The target was the ribonuclease VapC from unclassified Betaproteobacteria.

Target sequence: MLVDTGPLVALFHARDRHHEAAKAILQSNPAALVSTWPVITEACHFLGQAGKRALLAFIRRGGLRLEGLTVDDVPQIDELLVRYEKMDFADATLVLAAEKTGISEIFTVDRRDFETHRTRSGRRFRLLLA

Starting nanobody, numbered sequentially like the target: QVQLQESGGGLVQAGGSLRLSCAASGRISIIYLIGWFRQAPGKEREFVAAIEWDSGSTKYVDSVKGRFTISRDNSKNTVYLEMNSLKPEDTAVYYCGASILGFGPPDDDSSYLYWGQGTQVTVSS

All structures and binding effects described here were predicted by computation, and none was measured in a laboratory.

The predicted effect of p.Ile30Tyr/p.Ile100Thr/p.Gly102Phe on target engagement was a large reduction relative to the starting design, which remained the current lead. Binder Ile30 in CDR1 had rested against target Gly63, and Ile100 in CDR3 against target Phe58, both hydrogen bonding through their backbones to target Arg61. Binder Gly102 had only grazed the target. The variant could not be placed reliably, so the responsible substitution was unclear.

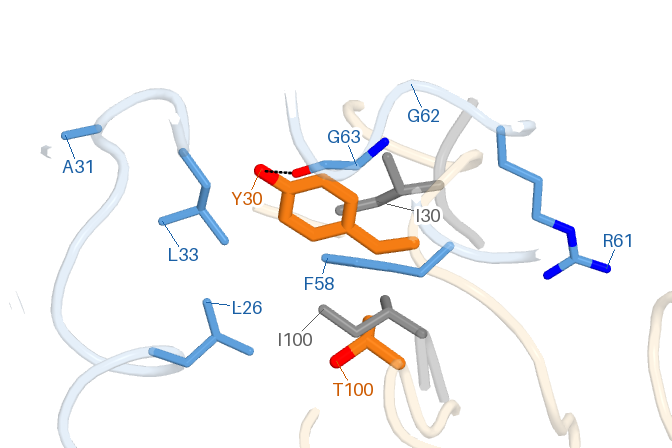
Substitutions p.Ile30Tyr/p.Ile100Thr near target Phe58, Arg61 and Gly63, with old side chains gray, new ones orange and target residues blue. In every panel, a dashed line is a polar contact in that particular model; the text counts only contacts that most of the models share.

The p.Tyr32Ser/p.Ile100Leu/p.Phe103Tyr variant was expected to bind far more weakly than the current lead. Binder Tyr32 had skimmed target Arg61, while Phe103 in CDR3 had lain against target Leu11, Phe12 and His19. No dependable binding geometry emerged. Altered branching at binder position 100 or a hydroxyl beside nonpolar target residues might have disturbed the fit.

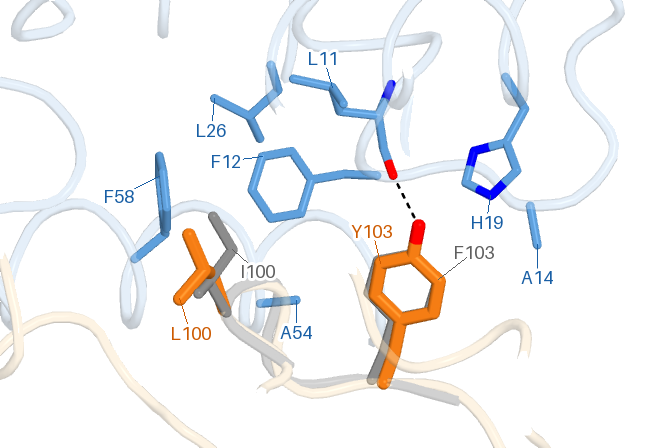
Substitutions p.Ile100Leu/p.Phe103Tyr with target Leu11, Phe12, His19 and Phe58.

For p.Arg27Tyr/p.Ile30Tyr/p.Tyr114Phe, the computed verdict was strongly detrimental. Binder Tyr27 in CDR1 met target Ala32 but lacked the arginine's hydrogen bond to the target Gly62 backbone. Binder Phe114 in CDR3, having no hydroxyl, lost the bond to the target Leu26 backbone. Binder Tyr30 added contact with target Gly62, but the extra packing apparently did not compensate.

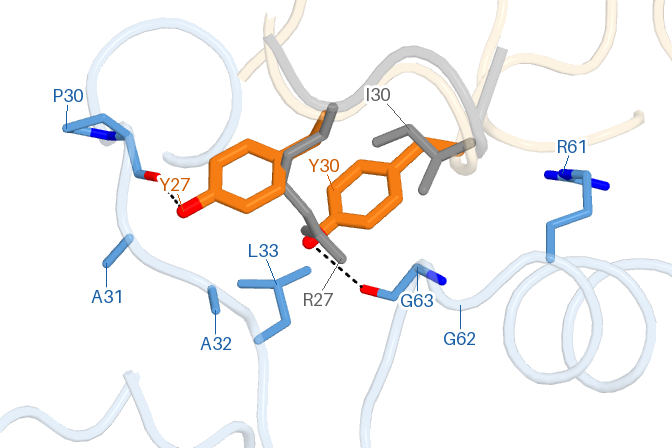
Substitutions p.Arg27Tyr/p.Ile30Tyr beside target Ala32, Gly62 and Gly63.

When p.Phe103Val was compared with the current lead, its predicted binding was judged better, and it became the new lead. Binder Val103 kept contact with target Phe12 but gave up Leu11 and His19. Elsewhere, binder Gln1 settled against target Pro30 and binder Tyr32 against target Arg61, while binder Tyr114 lost its hydrogen bond. The smaller side chain may have let the nanobody seat more comfortably.

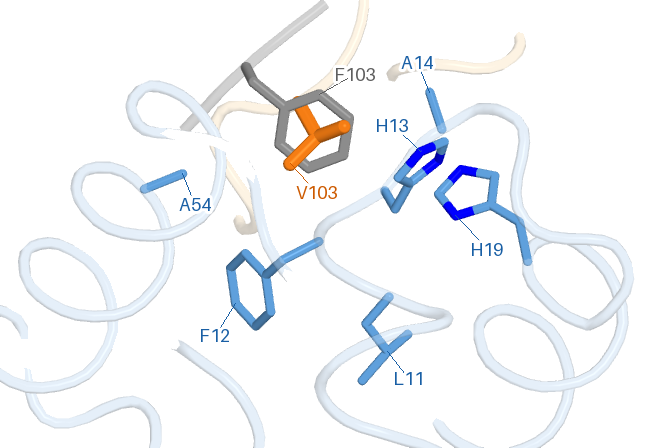
Substitution p.Phe103Val with target Leu11, Phe12 and His19.

With p.Tyr32Phe/p.Gly102Asp/p.Tyr114Arg, modelled engagement fell below that of the current lead. Binder Phe32 loosened its contact with target Arg61, and binder Asp102, like the glycine, hardly reached target Ala54. Binder Arg114 hydrogen bonded to the target Leu26 backbone and leaned on target Gln27. Those gains may have been outweighed by losing the tyrosine hydroxyl at position 32 or adding an unpaired charge at 102.

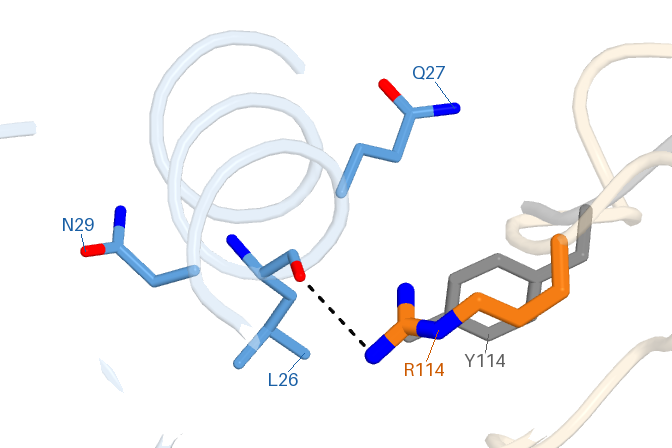
Substitution p.Tyr114Arg beside target Leu26 and Gln27.

Much weaker binding than the current lead's was predicted for p.Tyr32Gln/p.Leu101Ala/p.Ser110Thr. Binder Leu101 in CDR3 had covered target Leu11, Phe12 and Phe58, and the binder Ser110 backbone had bonded to target Lys23. The variant's position on the target was uncertain. Alanine would leave much of that hydrophobic patch uncovered, a plausible cause, although the binder's Tyr32 ring was also gone.

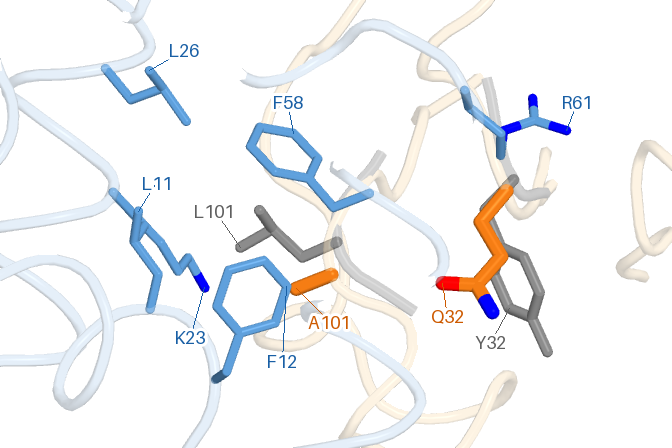
Substitutions p.Tyr32Gln/p.Leu101Ala with target Leu11, Phe12, Phe58 and Arg61.

The verdict on p.Ile28Thr/p.Pro106Val/p.Asp109Glu was that it mattered little to predicted binding, and the current lead stood. Binder position 28 in CDR1 and positions 106 and 109 in CDR3 made no lasting contact with the target before or after, which probably explained the tolerance.

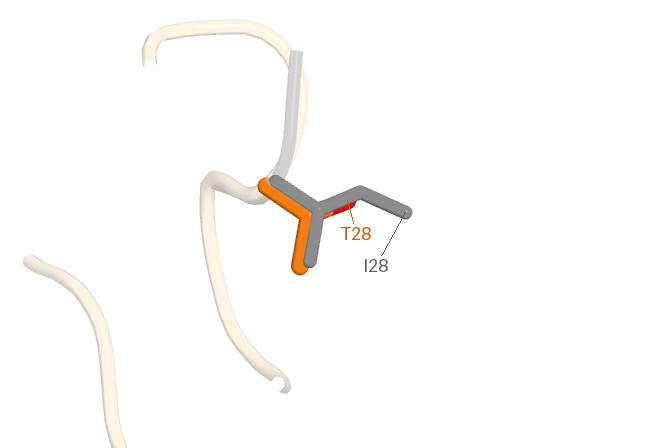
Substitution p.Ile28Thr, with no target residue near enough to draw.

Set against the current lead, p.Ser99Asp/p.Gly104Ile/p.Ser110Arg was judged better in predicted binding, and all three CDR3 substitutions were carried forward. Binder Ile104 reached target Ala14, a loop residue the glycine had not engaged. Binder Arg110 retained the backbone hydrogen bond to target Lys23, and binder Asp99 stayed clear of the target. The added nonpolar contact was the most visible explanation, but it was not tested alone.

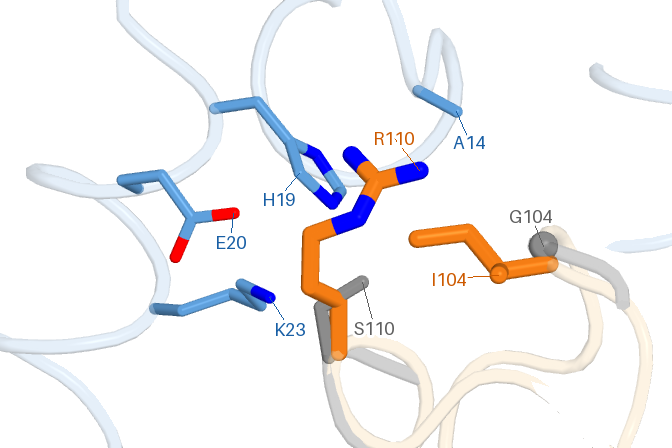
Substitutions p.Gly104Ile/p.Ser110Arg with target Ala14, His19, Glu20 and Lys23.

The effect of p.Asp109Glu alone left computed engagement comparable to the current lead, and it was not kept. The longer side chain preserved the negative charge and, like the aspartate, found no steady partner on the target.

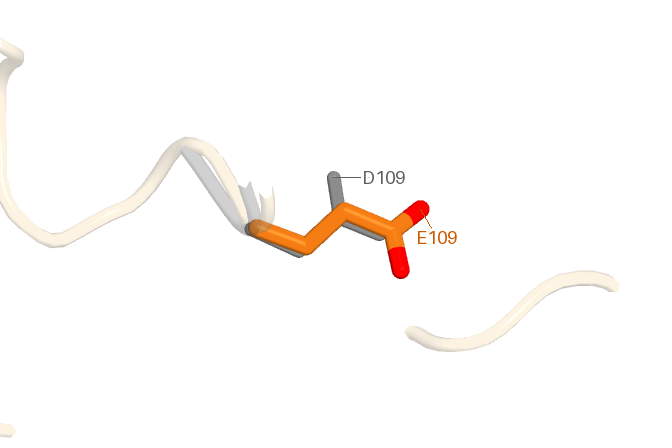
Substitution p.Asp109Glu, with no target residue within drawing range.

The p.Ile30Leu/p.Tyr32Phe/p.Tyr114Arg variant was expected to bind more weakly than the current lead. Binder Leu30 kept its backbone bond to target Arg61 but lost the packing on Gly63, and binder Phe32 again drew back from target Arg61. Binder Arg114 bonded to the target Leu26 backbone, and binder Arg110 formed a salt bridge with target Glu20. The looser CDR1 fit seemed to cost more than these polar gains returned.

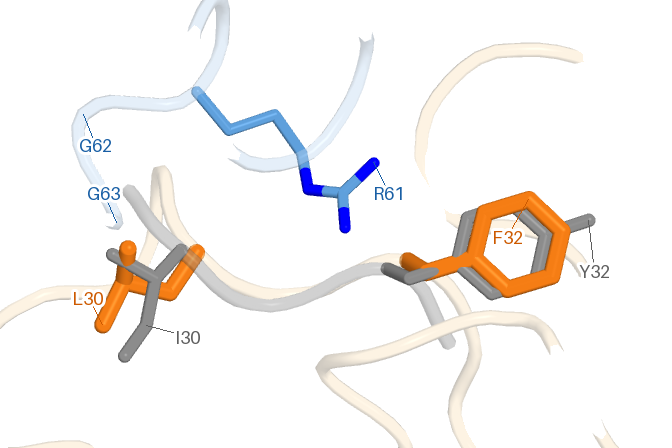
Substitutions p.Ile30Leu/p.Tyr32Phe beside target Arg61, Gly62 and Gly63.

Modelling found p.Ile30Trp/p.Tyr32Trp/p.Val103Met highly detrimental. Binder Trp30 spread across target Leu33, Phe58 and Gly63, binder Trp32 stayed against target Arg61, and binder Met103 reached target Gly51 as well as Phe12. However, binder Arg27 lost its bond to target Gly62, and binder Ile100 left target Phe58. The added bulk appeared to displace established contacts.

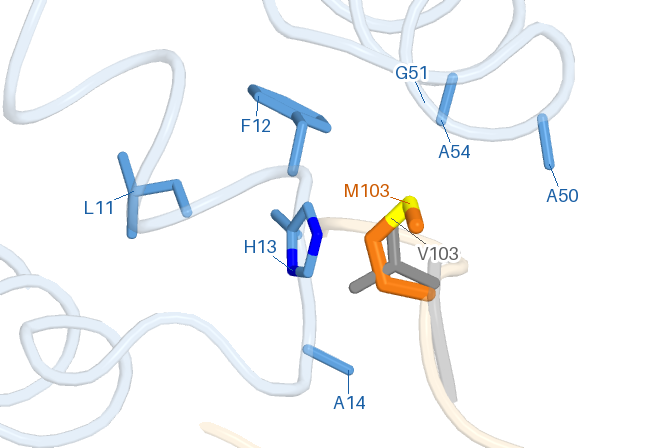
Substitution p.Val103Met with target Phe12 and Gly51.

The predicted binding of p.Ile100Tyr/p.Leu101Tyr/p.Leu113Glu was judged far worse than the current lead's. Binder Tyr100 no longer packed against target Phe58, although binder Tyr101 picked up that contact. In CDR3, binder Glu113 formed a salt bridge with target Lys23 but surrendered the leucine's packing against target Leu26 and Gln27. An exposed ion pair was probably a poor exchange for nonpolar contact along this helix, and the tyrosines may also have fitted badly.

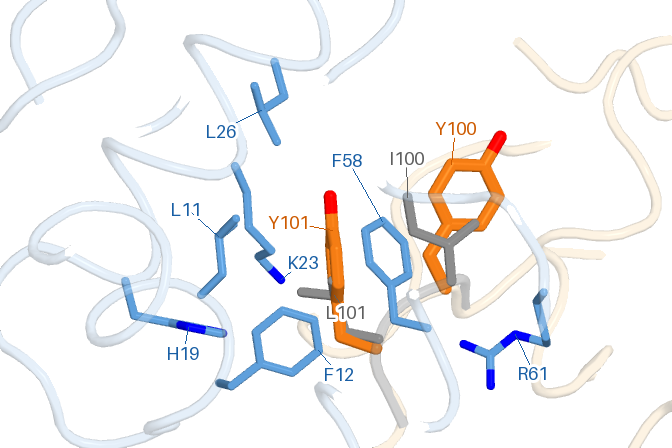
Substitutions p.Ile100Tyr/p.Leu101Tyr with target Leu11, Phe12, Lys23 and Phe58.

Under p.Ser29Pro/p.Ile104Thr/p.Leu113Tyr, predicted engagement was reduced relative to the current lead. Binder Pro29 in CDR1 could not donate the serine's hydrogen bond to the target Arg61 backbone, and the smaller, more polar binder Thr104 scarcely met target Ala14. Binder Tyr113 preserved the leucine's contacts, so the other two substitutions were the likelier causes.

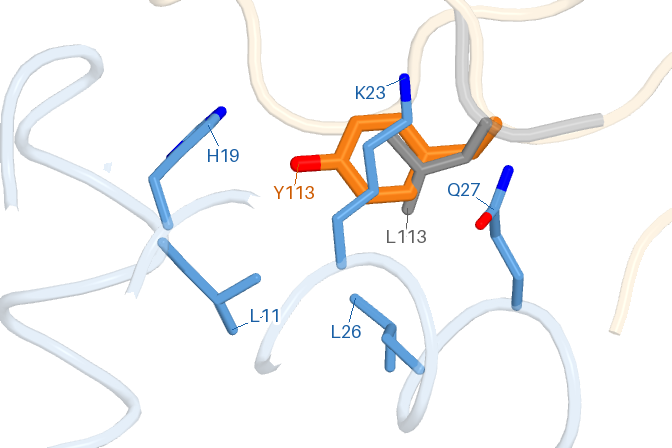
Substitution p.Leu113Tyr with target Lys23, Leu26 and Gln27.

The p.Leu101Asp/p.Val103Ile/p.Ile104Leu variant was predicted to bind much more weakly than the current lead. The original binder residues had together covered target Leu11, Phe12, Ala14 and Lys23, and no trustworthy arrangement was found for their replacements. A carboxylate at binder position 101, facing a largely hydrophobic surface, was the chief suspect, since the other substitutions were conservative.

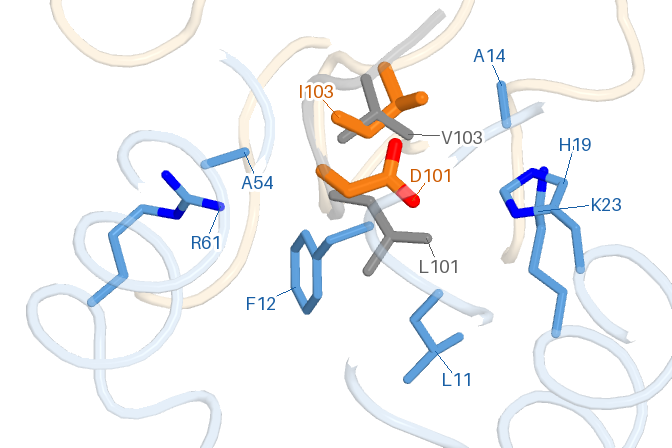
Substitutions p.Leu101Asp/p.Val103Ile with target Leu11, Phe12, Ala14 and Lys23.

The computed verdict on p.Ile31Trp was detrimental. Either side chain at this CDR1 position only brushed target Arg61, but with tryptophan present, binder Ser29 lost its hydrogen bond to that residue's backbone. The large ring may have shifted the loop while contributing no useful contact itself.

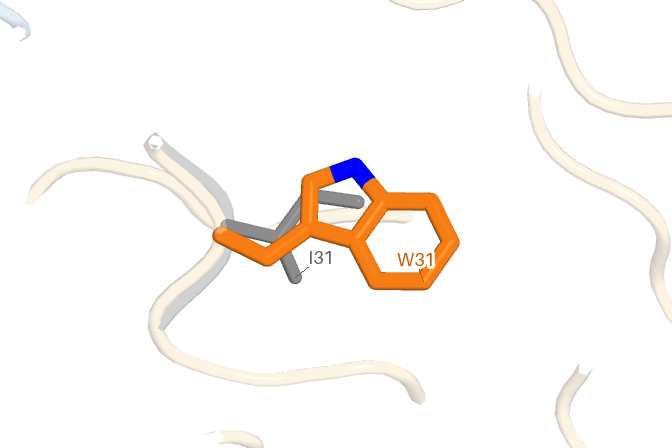
Substitution p.Ile31Trp, with no target residue close enough to appear.

Compared with the current lead, p.Trp53Arg/p.Asp54Glu/p.Gly102Asn was judged better in modelled binding and replaced it. Binder Glu54 in CDR2 made a salt bridge with target Arg60, presumably because it reached farther than aspartate. Binder Arg53 remained away from the target, binder Asn102 only skirted target Ala54, and binder Tyr32 eased off target Arg61. The salt bridge was the likeliest benefit, though no variant isolated it.

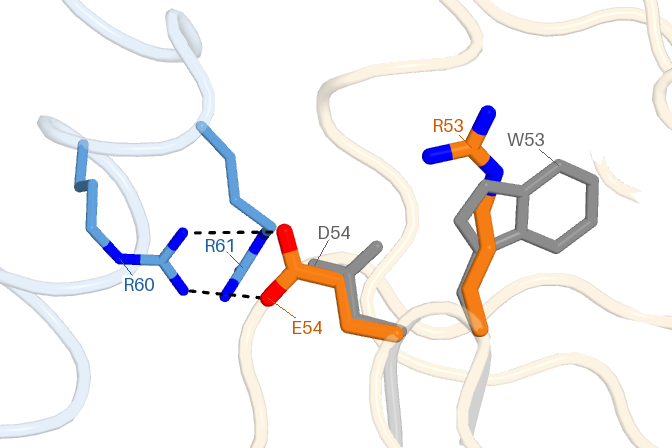
Substitutions p.Trp53Arg/p.Asp54Glu near target Arg60 and Arg61.

The predicted effect of p.Ser29Asp/p.Tyr32Lys/p.Ile100Pro was a large drop in engagement relative to the current lead. Binder Asp29 lost the hydrogen bond to the target Arg61 backbone, and binder Lys32 brought a positive charge against that arginine. Binder Pro100 kept its backbone bond but lost the packing against target Phe58. Any of these could have contributed.

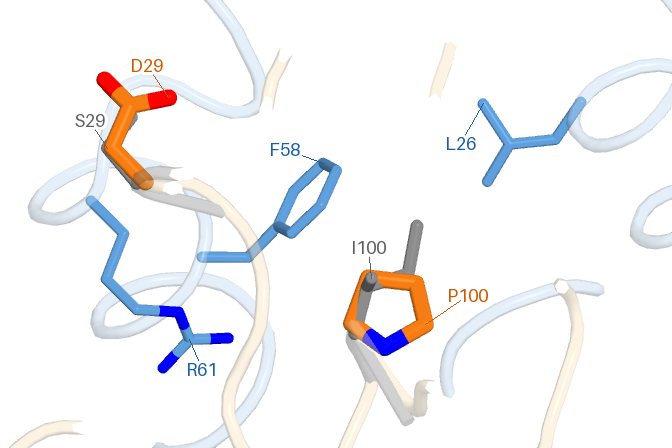
Substitutions p.Ser29Asp/p.Ile100Pro with target Phe58 and Arg61.

The best design overall carried p.Trp53Arg/p.Asp54Glu/p.Ser99Asp/p.Gly102Asn/p.Phe103Val/p.Gly104Ile/p.Ser110Arg. It was predicted to bind far better than the starting nanobody, and its interface was modelled with confidence.

Final sequence: QVQLQESGGGLVQAGGSLRLSCAASGRISIIYLIGWFRQAPGKEREFVAAIERESGSTKYVDSVKGRFTISRDNSKNTVYLEMNSLKPEDTAVYYCGADILNVIPPDDDRSYLYWGQGTQVTVSS

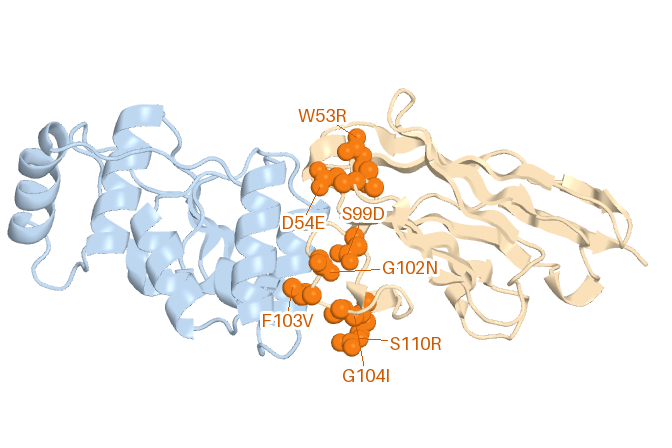
The final complex, with the target pale blue, the binder pale orange and side chains that differ from the start as orange spheres.

The predictions favored aliphatic CDR3 side chains on the target's nonpolar surface: binder Ile100 on target Phe58, Leu101 on target Leu11 and Phe12, Val103 on target Phe12, Ile104 on target Ala14, and Leu113 along target Lys23, Leu26 and Gln27. Valine in place of phenylalanine at 103 was the only gain shown by a single substitution. Every variant altering binder Ile100 or Leu101 fared far worse, though always alongside other substitutions.

Around target Arg61 to Gly63, the predictions favored keeping binder Arg27 and Ser29 as hydrogen bond donors to the target backbone, with Ile30 against target Gly63. Binder Tyr32 made only light contact in the end, yet no variant replacing it improved predicted binding. The binder backbone anchored positions 30 and 100 to target Arg61, 110 to target Lys23 and 113 to target Gln27, while framework Gln1 engaged target Pro30 and Ala31. Glutamate at binder position 54 suited target Arg60.

The predictions argued against extra aromatic bulk in CDR1, truncation or negative charge at binder position 101, and trading nonpolar packing for a salt bridge. Additional contacts were a poor guide by themselves, since several variants gained some and still fell in predicted binding.